Engineer: The target is a WYL domain-containing protein from a Chloroflexota bacterium, possibly just one domain of it. The site sets exposed isoleucines among basic side chains, next to an acidic loop. How does a nanobody cover the hydrocarbon while accommodating both kinds of charge?

Target: MPTIRSKADYEYCLLEILRDARGRVSRVQVYRDFERRYYSSVGGEERTGSSHGGTGPPKWQRGLDDAARRLIINRKVYAPDEDSLEIV

Starting nanobody: QVQLQESGGGLVQAGGSLRLSCAASGYTLSDSAVGWYRQAPGKEREFVAAIDDDDDTEYADSVKGRFTISRDNAKNTVYLQMNSLKPEDTAVYYCAAILGDNFSAMYWGQGTQVTVSS

This is the structural model for those sequences.
């Protein structure tokens, strides 16, 4: 598995998780599934770094959140409520 | 409070061009993905184009090569340049963004009408 670092890497991982789920997935479960499948492939700074000056969520969680926003805007992902995602 | 305002719509002949603007207040668009959508009478609202915070773009197949999305961060505005317009481009055009952590809460503009006559 190549290193997960880029915007495209996070979008790929998110789409794979949602596609395999075949339905609505909670955001908490998305993070757990990403961690289970991909954490060993996440680049060092993305793995250990924190967002927002060290007090926010890990950078890889922000990477997934930003990917989700882009994919919702592009209509490849749907957010039925604030806590869930679903492949379109 | 966040507000998005579209402008630049109007009546144009086929083959012509229009430039739409989406200006934001109450939020900095440079940190967000912004999309353009359109809705023709009797049809569902459809995706047209998107620009992300790194200025990477994506387009619907029906507009590729004719429409260009861009951003001017100094004016907190996103643009849609529409060239080679066709009657099937006739629609109300909306801009939208997701701001913050509630992914189901899209912020929408009021829309601007584009009418392309044959």
């Amino acid at each position: 598995m190549p290193t997960i670092r880029s915007k495209a890497d996070y979008e790929y991982c998110l789409l794979e998780i949602l596609r395999d789920a075949r339905g609505r997935v909670s955001r908490v479960q998305v993070y757990r599934d990403f961690e289970r499948r991909y954490y060993s492939s996440v680049g060092g700074e993305e793995r250990t770094g924190s967002s927002h000056g060290g007090t926010g969520p890990p950078k890889w969680q922000r990477g997934l959140d930003d990917a989700a926003r882009r994919l919702i805007i592009n209509r490849k992902v749907y957010a039925p409520d604030e806590d869930s995602l679903e492949i379109v | 409070q966040v507000q998005l305002q579209e402008s630049g719509g109007g009546l144009v002949q086929a083959g012509g061009s229009l430039r739409l603007s989406c200006a934001a207040s109450g939020y900095t668009l440079s940190d967000s993905a912004v999309g353009w959508y359109r809705q023709a009478p009797g049809k569902e609202r459809e995706f047209v184009a998107a620009i992300d915070d790194d200025d990477d773009t994506e387009y619907a197949d029906s507009v590729k090569g004719r429409f260009t999305i861009s951003r001017d961060n100094a004016k907190n505005t996103v643009y849609l340049q529409m060239n080679s317009l066709k009657p099937e481009d006739t629609a109300v055009y909306y801009c939208a963004a997701i701001l913050g952590d509630n992914f189901s809460a899209m912020y929408w503009g009021q829309g601007t009408q584009v009418t392309v006559s044959s």

Analyst: All structures and binding effects here come from prediction, not from laboratory measurement. Numbering is sequential along each chain, with no antibody scheme. Initially, the binder's CDR2 aspartates pair with target K7, its framework meets target I73 through K76, and CDR3 lies across target R69 and I72, reaching the acidic loop.

Engineer: What does A33V do in the binder's CDR1?

Analyst: Predicted binding is essentially unchanged. Alanine only grazes target R70 and I73, while valine rests against both and R69. The added contact brings no evident benefit, so the starting design stays.

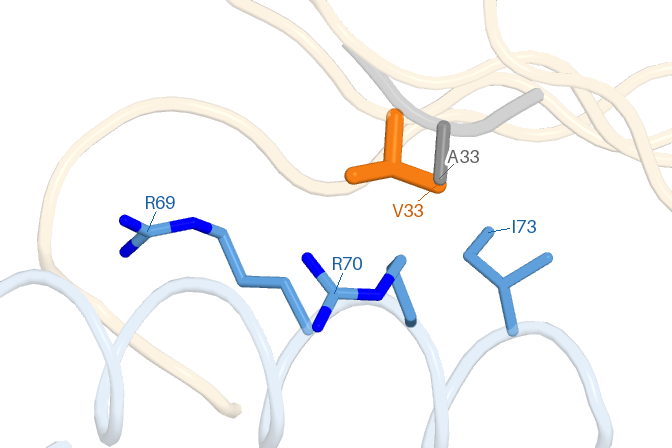
A33V beside target R69, R70 and I73, with the old side chain gray, the new one orange and target residues blue. The close-ups each come from a single predicted structure, whose polar contacts are dashed; the text counts only contacts that most of the models share.

Engineer: And D56W/I98R, in CDR2 and CDR3?

Analyst: That mutant is predicted to impair binding severely and is dropped. Binder D56 had paired with target K7, and I98 had lain against target R69, I72 and I73. No reliable bound arrangement emerges, and this pair alone cannot tell us which swap is responsible.

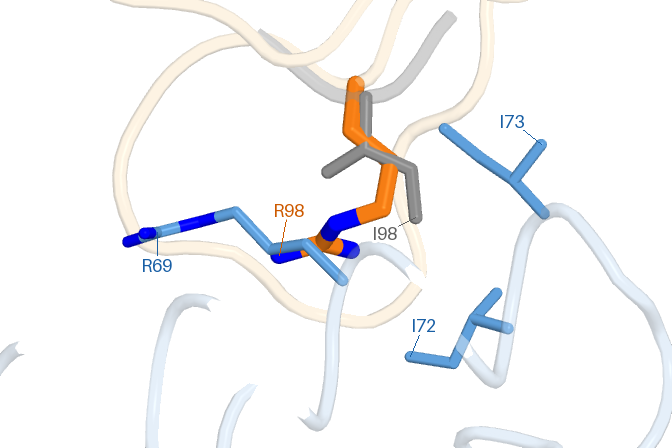
I98R with target R69, I72 and I73.

Engineer: What about G35R in CDR1?

Analyst: It gives a large predicted loss and is discarded. Glycine sits just within reach of target I73, and with arginine the binder has no convincing placement. There may be no room for a long, charged side chain.

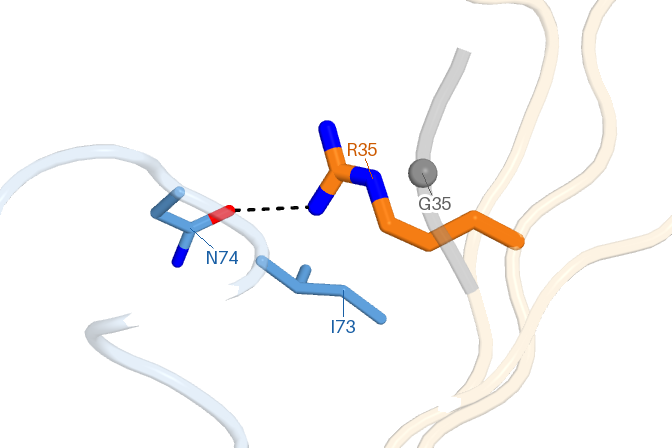
G35R with target I73 and N74.

Engineer: How does D56W fare alone?

Analyst: It is predicted to improve binding and becomes the best design so far. Tryptophan gives up the salt bridge to target K7 and lies against R70, whose long side chain suits an aromatic face. Binder D55 takes up pairing with K7, and framework F47 gains target I73. This implicates I98R in the earlier loss, plausibly through placing charge against hydrocarbon and another arginine.

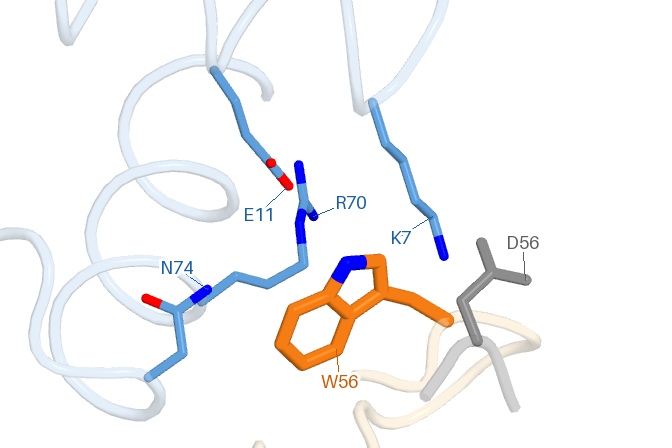
D56W with target K7, E11, R70 and N74.

Engineer: On that background, what does I98V do?

Analyst: Predicted binding holds level, so isoleucine stays. The smaller valine still covers target R69, I72 and I73. Elsewhere, binder A33 gains packing while F47, R45 and E58 lose contacts.

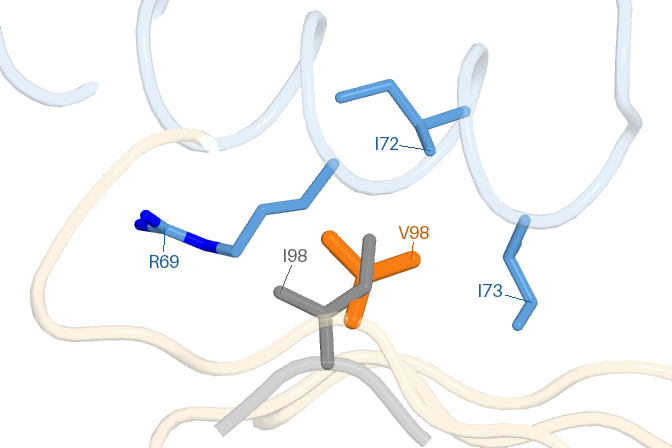
I98V with target R69, I72 and I73.

Engineer: What about A33V/A105R, spanning CDR1 and CDR3?

Analyst: The pair yields a predicted gain and is carried forward. Valine firms up alanine's glancing contact with target I73, which binder W56 now reaches too. Position 105 has no persistent target contact before or after. Arginine might complement the acidic loop at a distance, but neither swap is isolated on this background, so neither gets the credit.

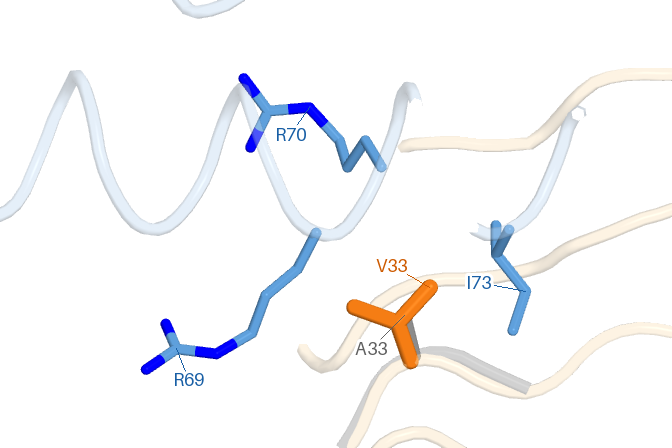
A33V with target R69, R70 and I73.

Engineer: And N102G in CDR3?

Analyst: Predicted binding is stronger, making this the best design so far. Asparagine had touched and hydrogen-bonded to target E82; glycine instead bonds through its backbone to target R69. Binder D101 also gains a backbone bond to R69, and F103 pairs backbone to backbone with E82. Glycine's flexibility probably lets the loop settle closer.

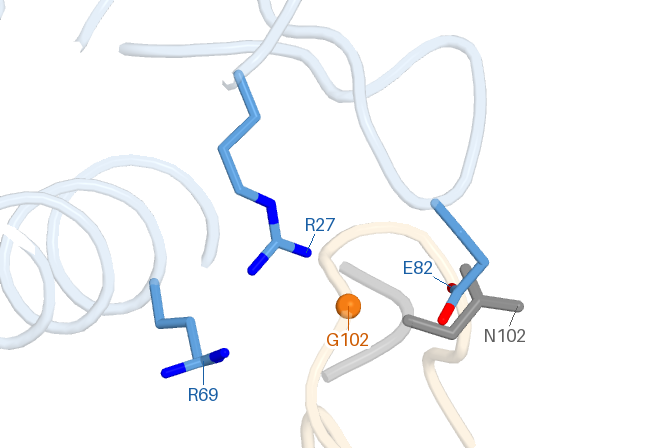
N102G with target R27, R69 and E82.

Engineer: What happens next door with F103Y?

Analyst: It is predicted to impair binding, so phenylalanine remains. That ring nestles among target R27, D65, A68, R69, I72, D83 and L85. Tyrosine hydrogen-bonds to D65 but loses the packing against R69. The new bond may not repay the cost of accommodating a hydroxyl.

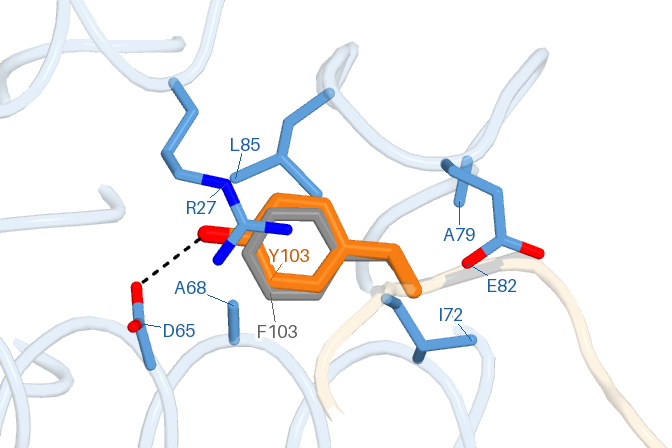
F103Y with target R27, D65, A68, I72, A79, E82 and L85.

Engineer: How about I98L?

Analyst: There is no appreciable predicted change, and it is not adopted. Leucine keeps target R69 and I72 but releases I73, which binder M106 picks up, perhaps compensating.

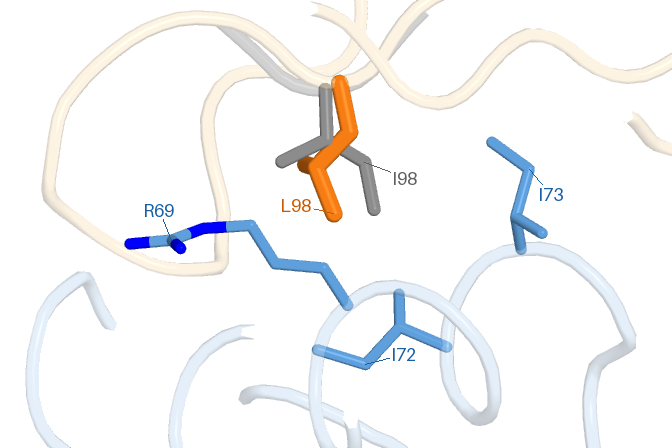
I98L with target R69, I72 and I73.

Engineer: And V34M in CDR1?

Analyst: Predicted binding weakens, so valine stays. Both side chains merely brush target I73. Binder V33 loses target R70, while F103 gains a backbone bond to E82. The direct contacts do not explain the loss; methionine may shift CDR1.

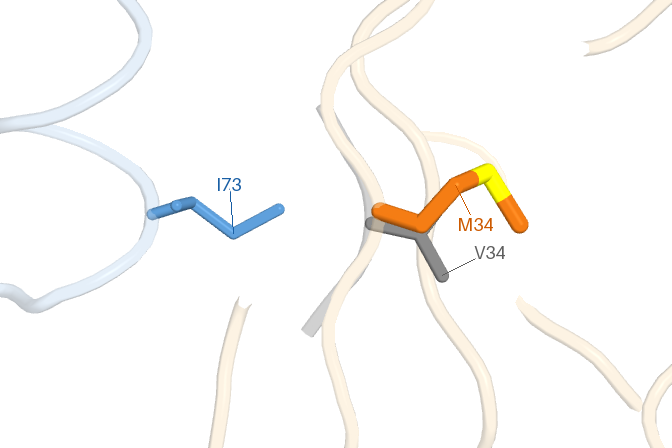
V34M with target I73.

Engineer: What does W56Y do in CDR2?

Analyst: It is predicted to leave binding about the same, and tryptophan is retained. Tyrosine keeps target R70 and trades I73 for K7, while binder D55 loses its salt bridge to K7. Either aromatic ring seems adequate against R70.

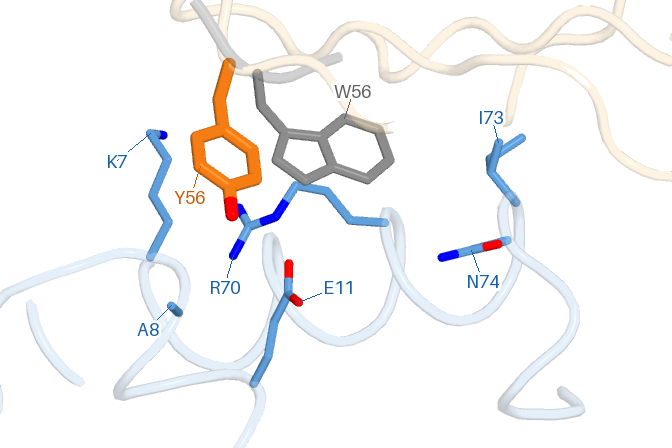
W56Y with target K7, A8, E11, R70, I73 and N74.

Engineer: Back in CDR3, what about F103L?

Analyst: A predicted loss results, and the swap is left behind. Leucine still meets target R27, R69 and I72 but no longer D65, A68, D83 or L85. Binder D101 and S104 also lose hydrogen bonds. Leucine probably fills this pocket less well than a flat ring.

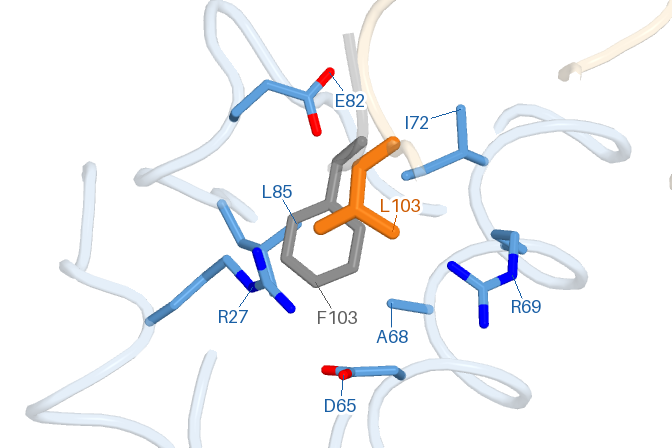
F103L with target R27, D65, A68, R69, I72, E82 and L85.

Engineer: And F103Y/M106L, both in CDR3?

Analyst: Predicted binding is weaker, so neither is kept. Tyrosine again gains a bond to target D65 and loses R69. Leucine, like methionine, only skims target I72 and I73, and binder S104 loses a backbone bond to E82. The result resembles F103Y alone.

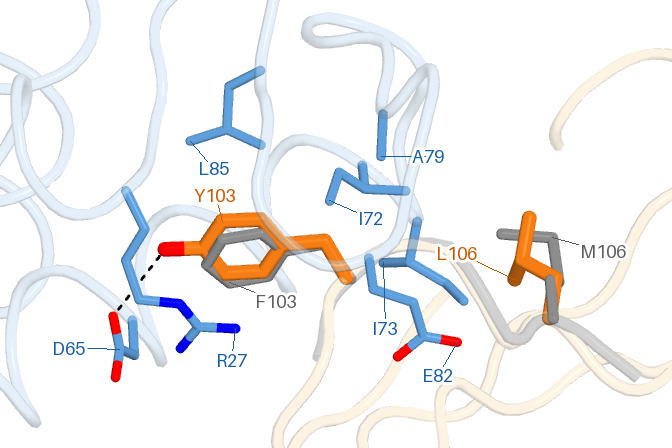
F103Y/M106L with target R27, D65, I72, I73, A79, E82 and L85.

Engineer: What does the charge reversal D53K do in CDR2?

Analyst: The predicted effect is negligible, and aspartate stays. It had no lasting target contact. Lysine forms a salt bridge with target D66 but approaches the positive K7, which binder D55 stops pairing with. Attraction and repulsion may cancel.

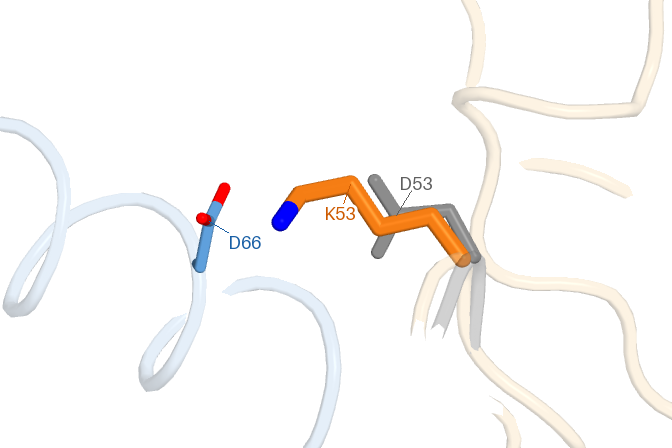
D53K with target D66.

Engineer: How does I98L/F103Y fare?

Analyst: Predicted binding roughly matches the best design so far, which stands. Leucine cedes target I73 to binder M106, and tyrosine bonds to target D65 while losing R69. Tyrosine's cost apparently depends on its neighbours, though the contacts do not show why.

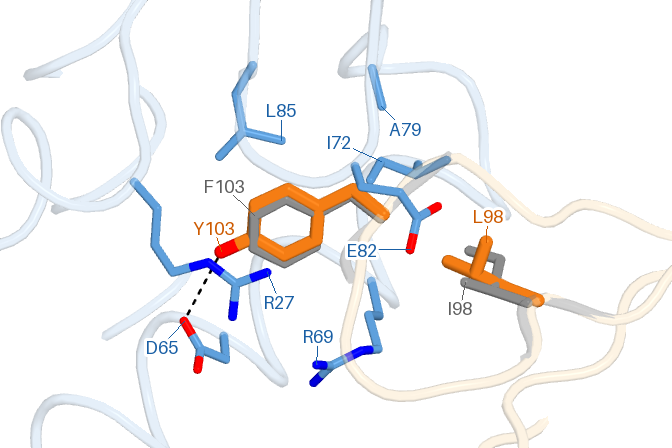
I98L/F103Y with target R27, D65, R69, I72, A79, E82 and L85.

Engineer: And D52N/S104A, in CDR2 and CDR3?

Analyst: Together they are predicted to impair binding greatly and are set aside. Asparagine bonds to target D66, abandoning aspartate's K7 salt bridge and R70 packing. Alanine keeps target D81 and a backbone bond to E82 but lacks serine's hydrogen-bonding hydroxyl. Framework contacts with target I73 and R75 also go. Either swap, or both, could be responsible.

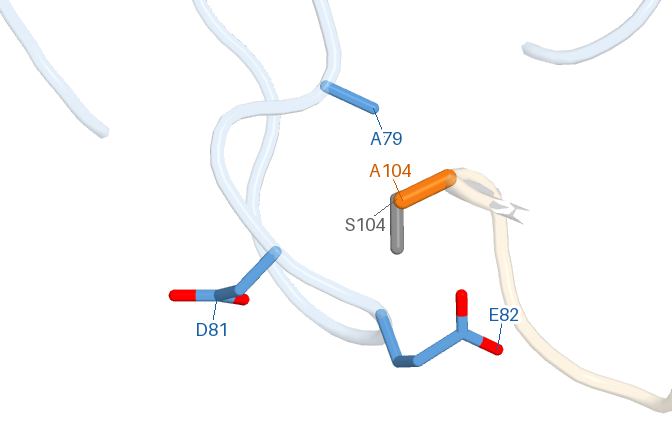
S104A with target A79, D81 and E82.

Engineer: Which design comes out best overall?

Analyst: A33V/D56W/N102G/A105R, a large predicted gain over the start, with moderate confidence in the modelled interface.

Final nanobody: QVQLQESGGGLVQAGGSLRLSCAASGYTLSDSVVGWYRQAPGKEREFVAAIDDDDWTEYADSVKGRFTISRDNAKNTVYLQMNSLKPEDTAVYYCAAILGDGFSRMYWGQGTQVTVSS

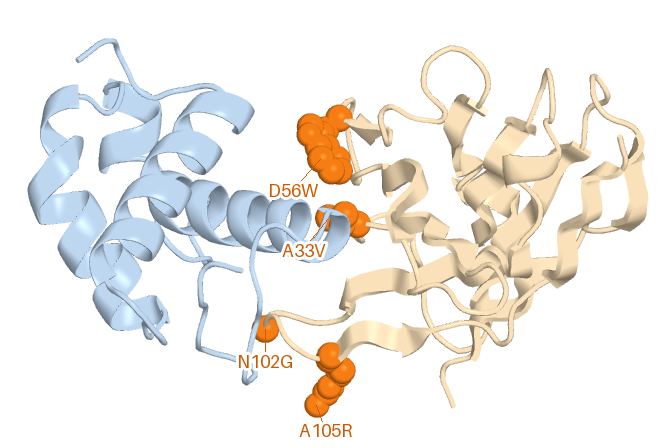
The final complex, with the target pale blue, the binder pale orange and side chains differing from the start as orange spheres.

Engineer: So what does this target want from a binder?

Analyst: The predictions favor nonpolar cover over target I72, I73 and the stems of R69 and R70. On the binder, that means an aliphatic residue at 98, an aromatic at 56 and phenylalanine at 103, with V33 and framework Y37, F47 and A50 around target I73. They favor glycine at 102, with CDR3 backbone bonds to target R69 and E82. The best design also has CDR2 aspartates facing target K7, and S104 and R105 against target E82.

They disfavor arginine at binder 35 and probably 98, methionine at 34, leucine and usually tyrosine at 103, and replacing D52 and S104 together. An added hydrogen bond or salt bridge need not bring a predicted gain when it displaces existing contacts.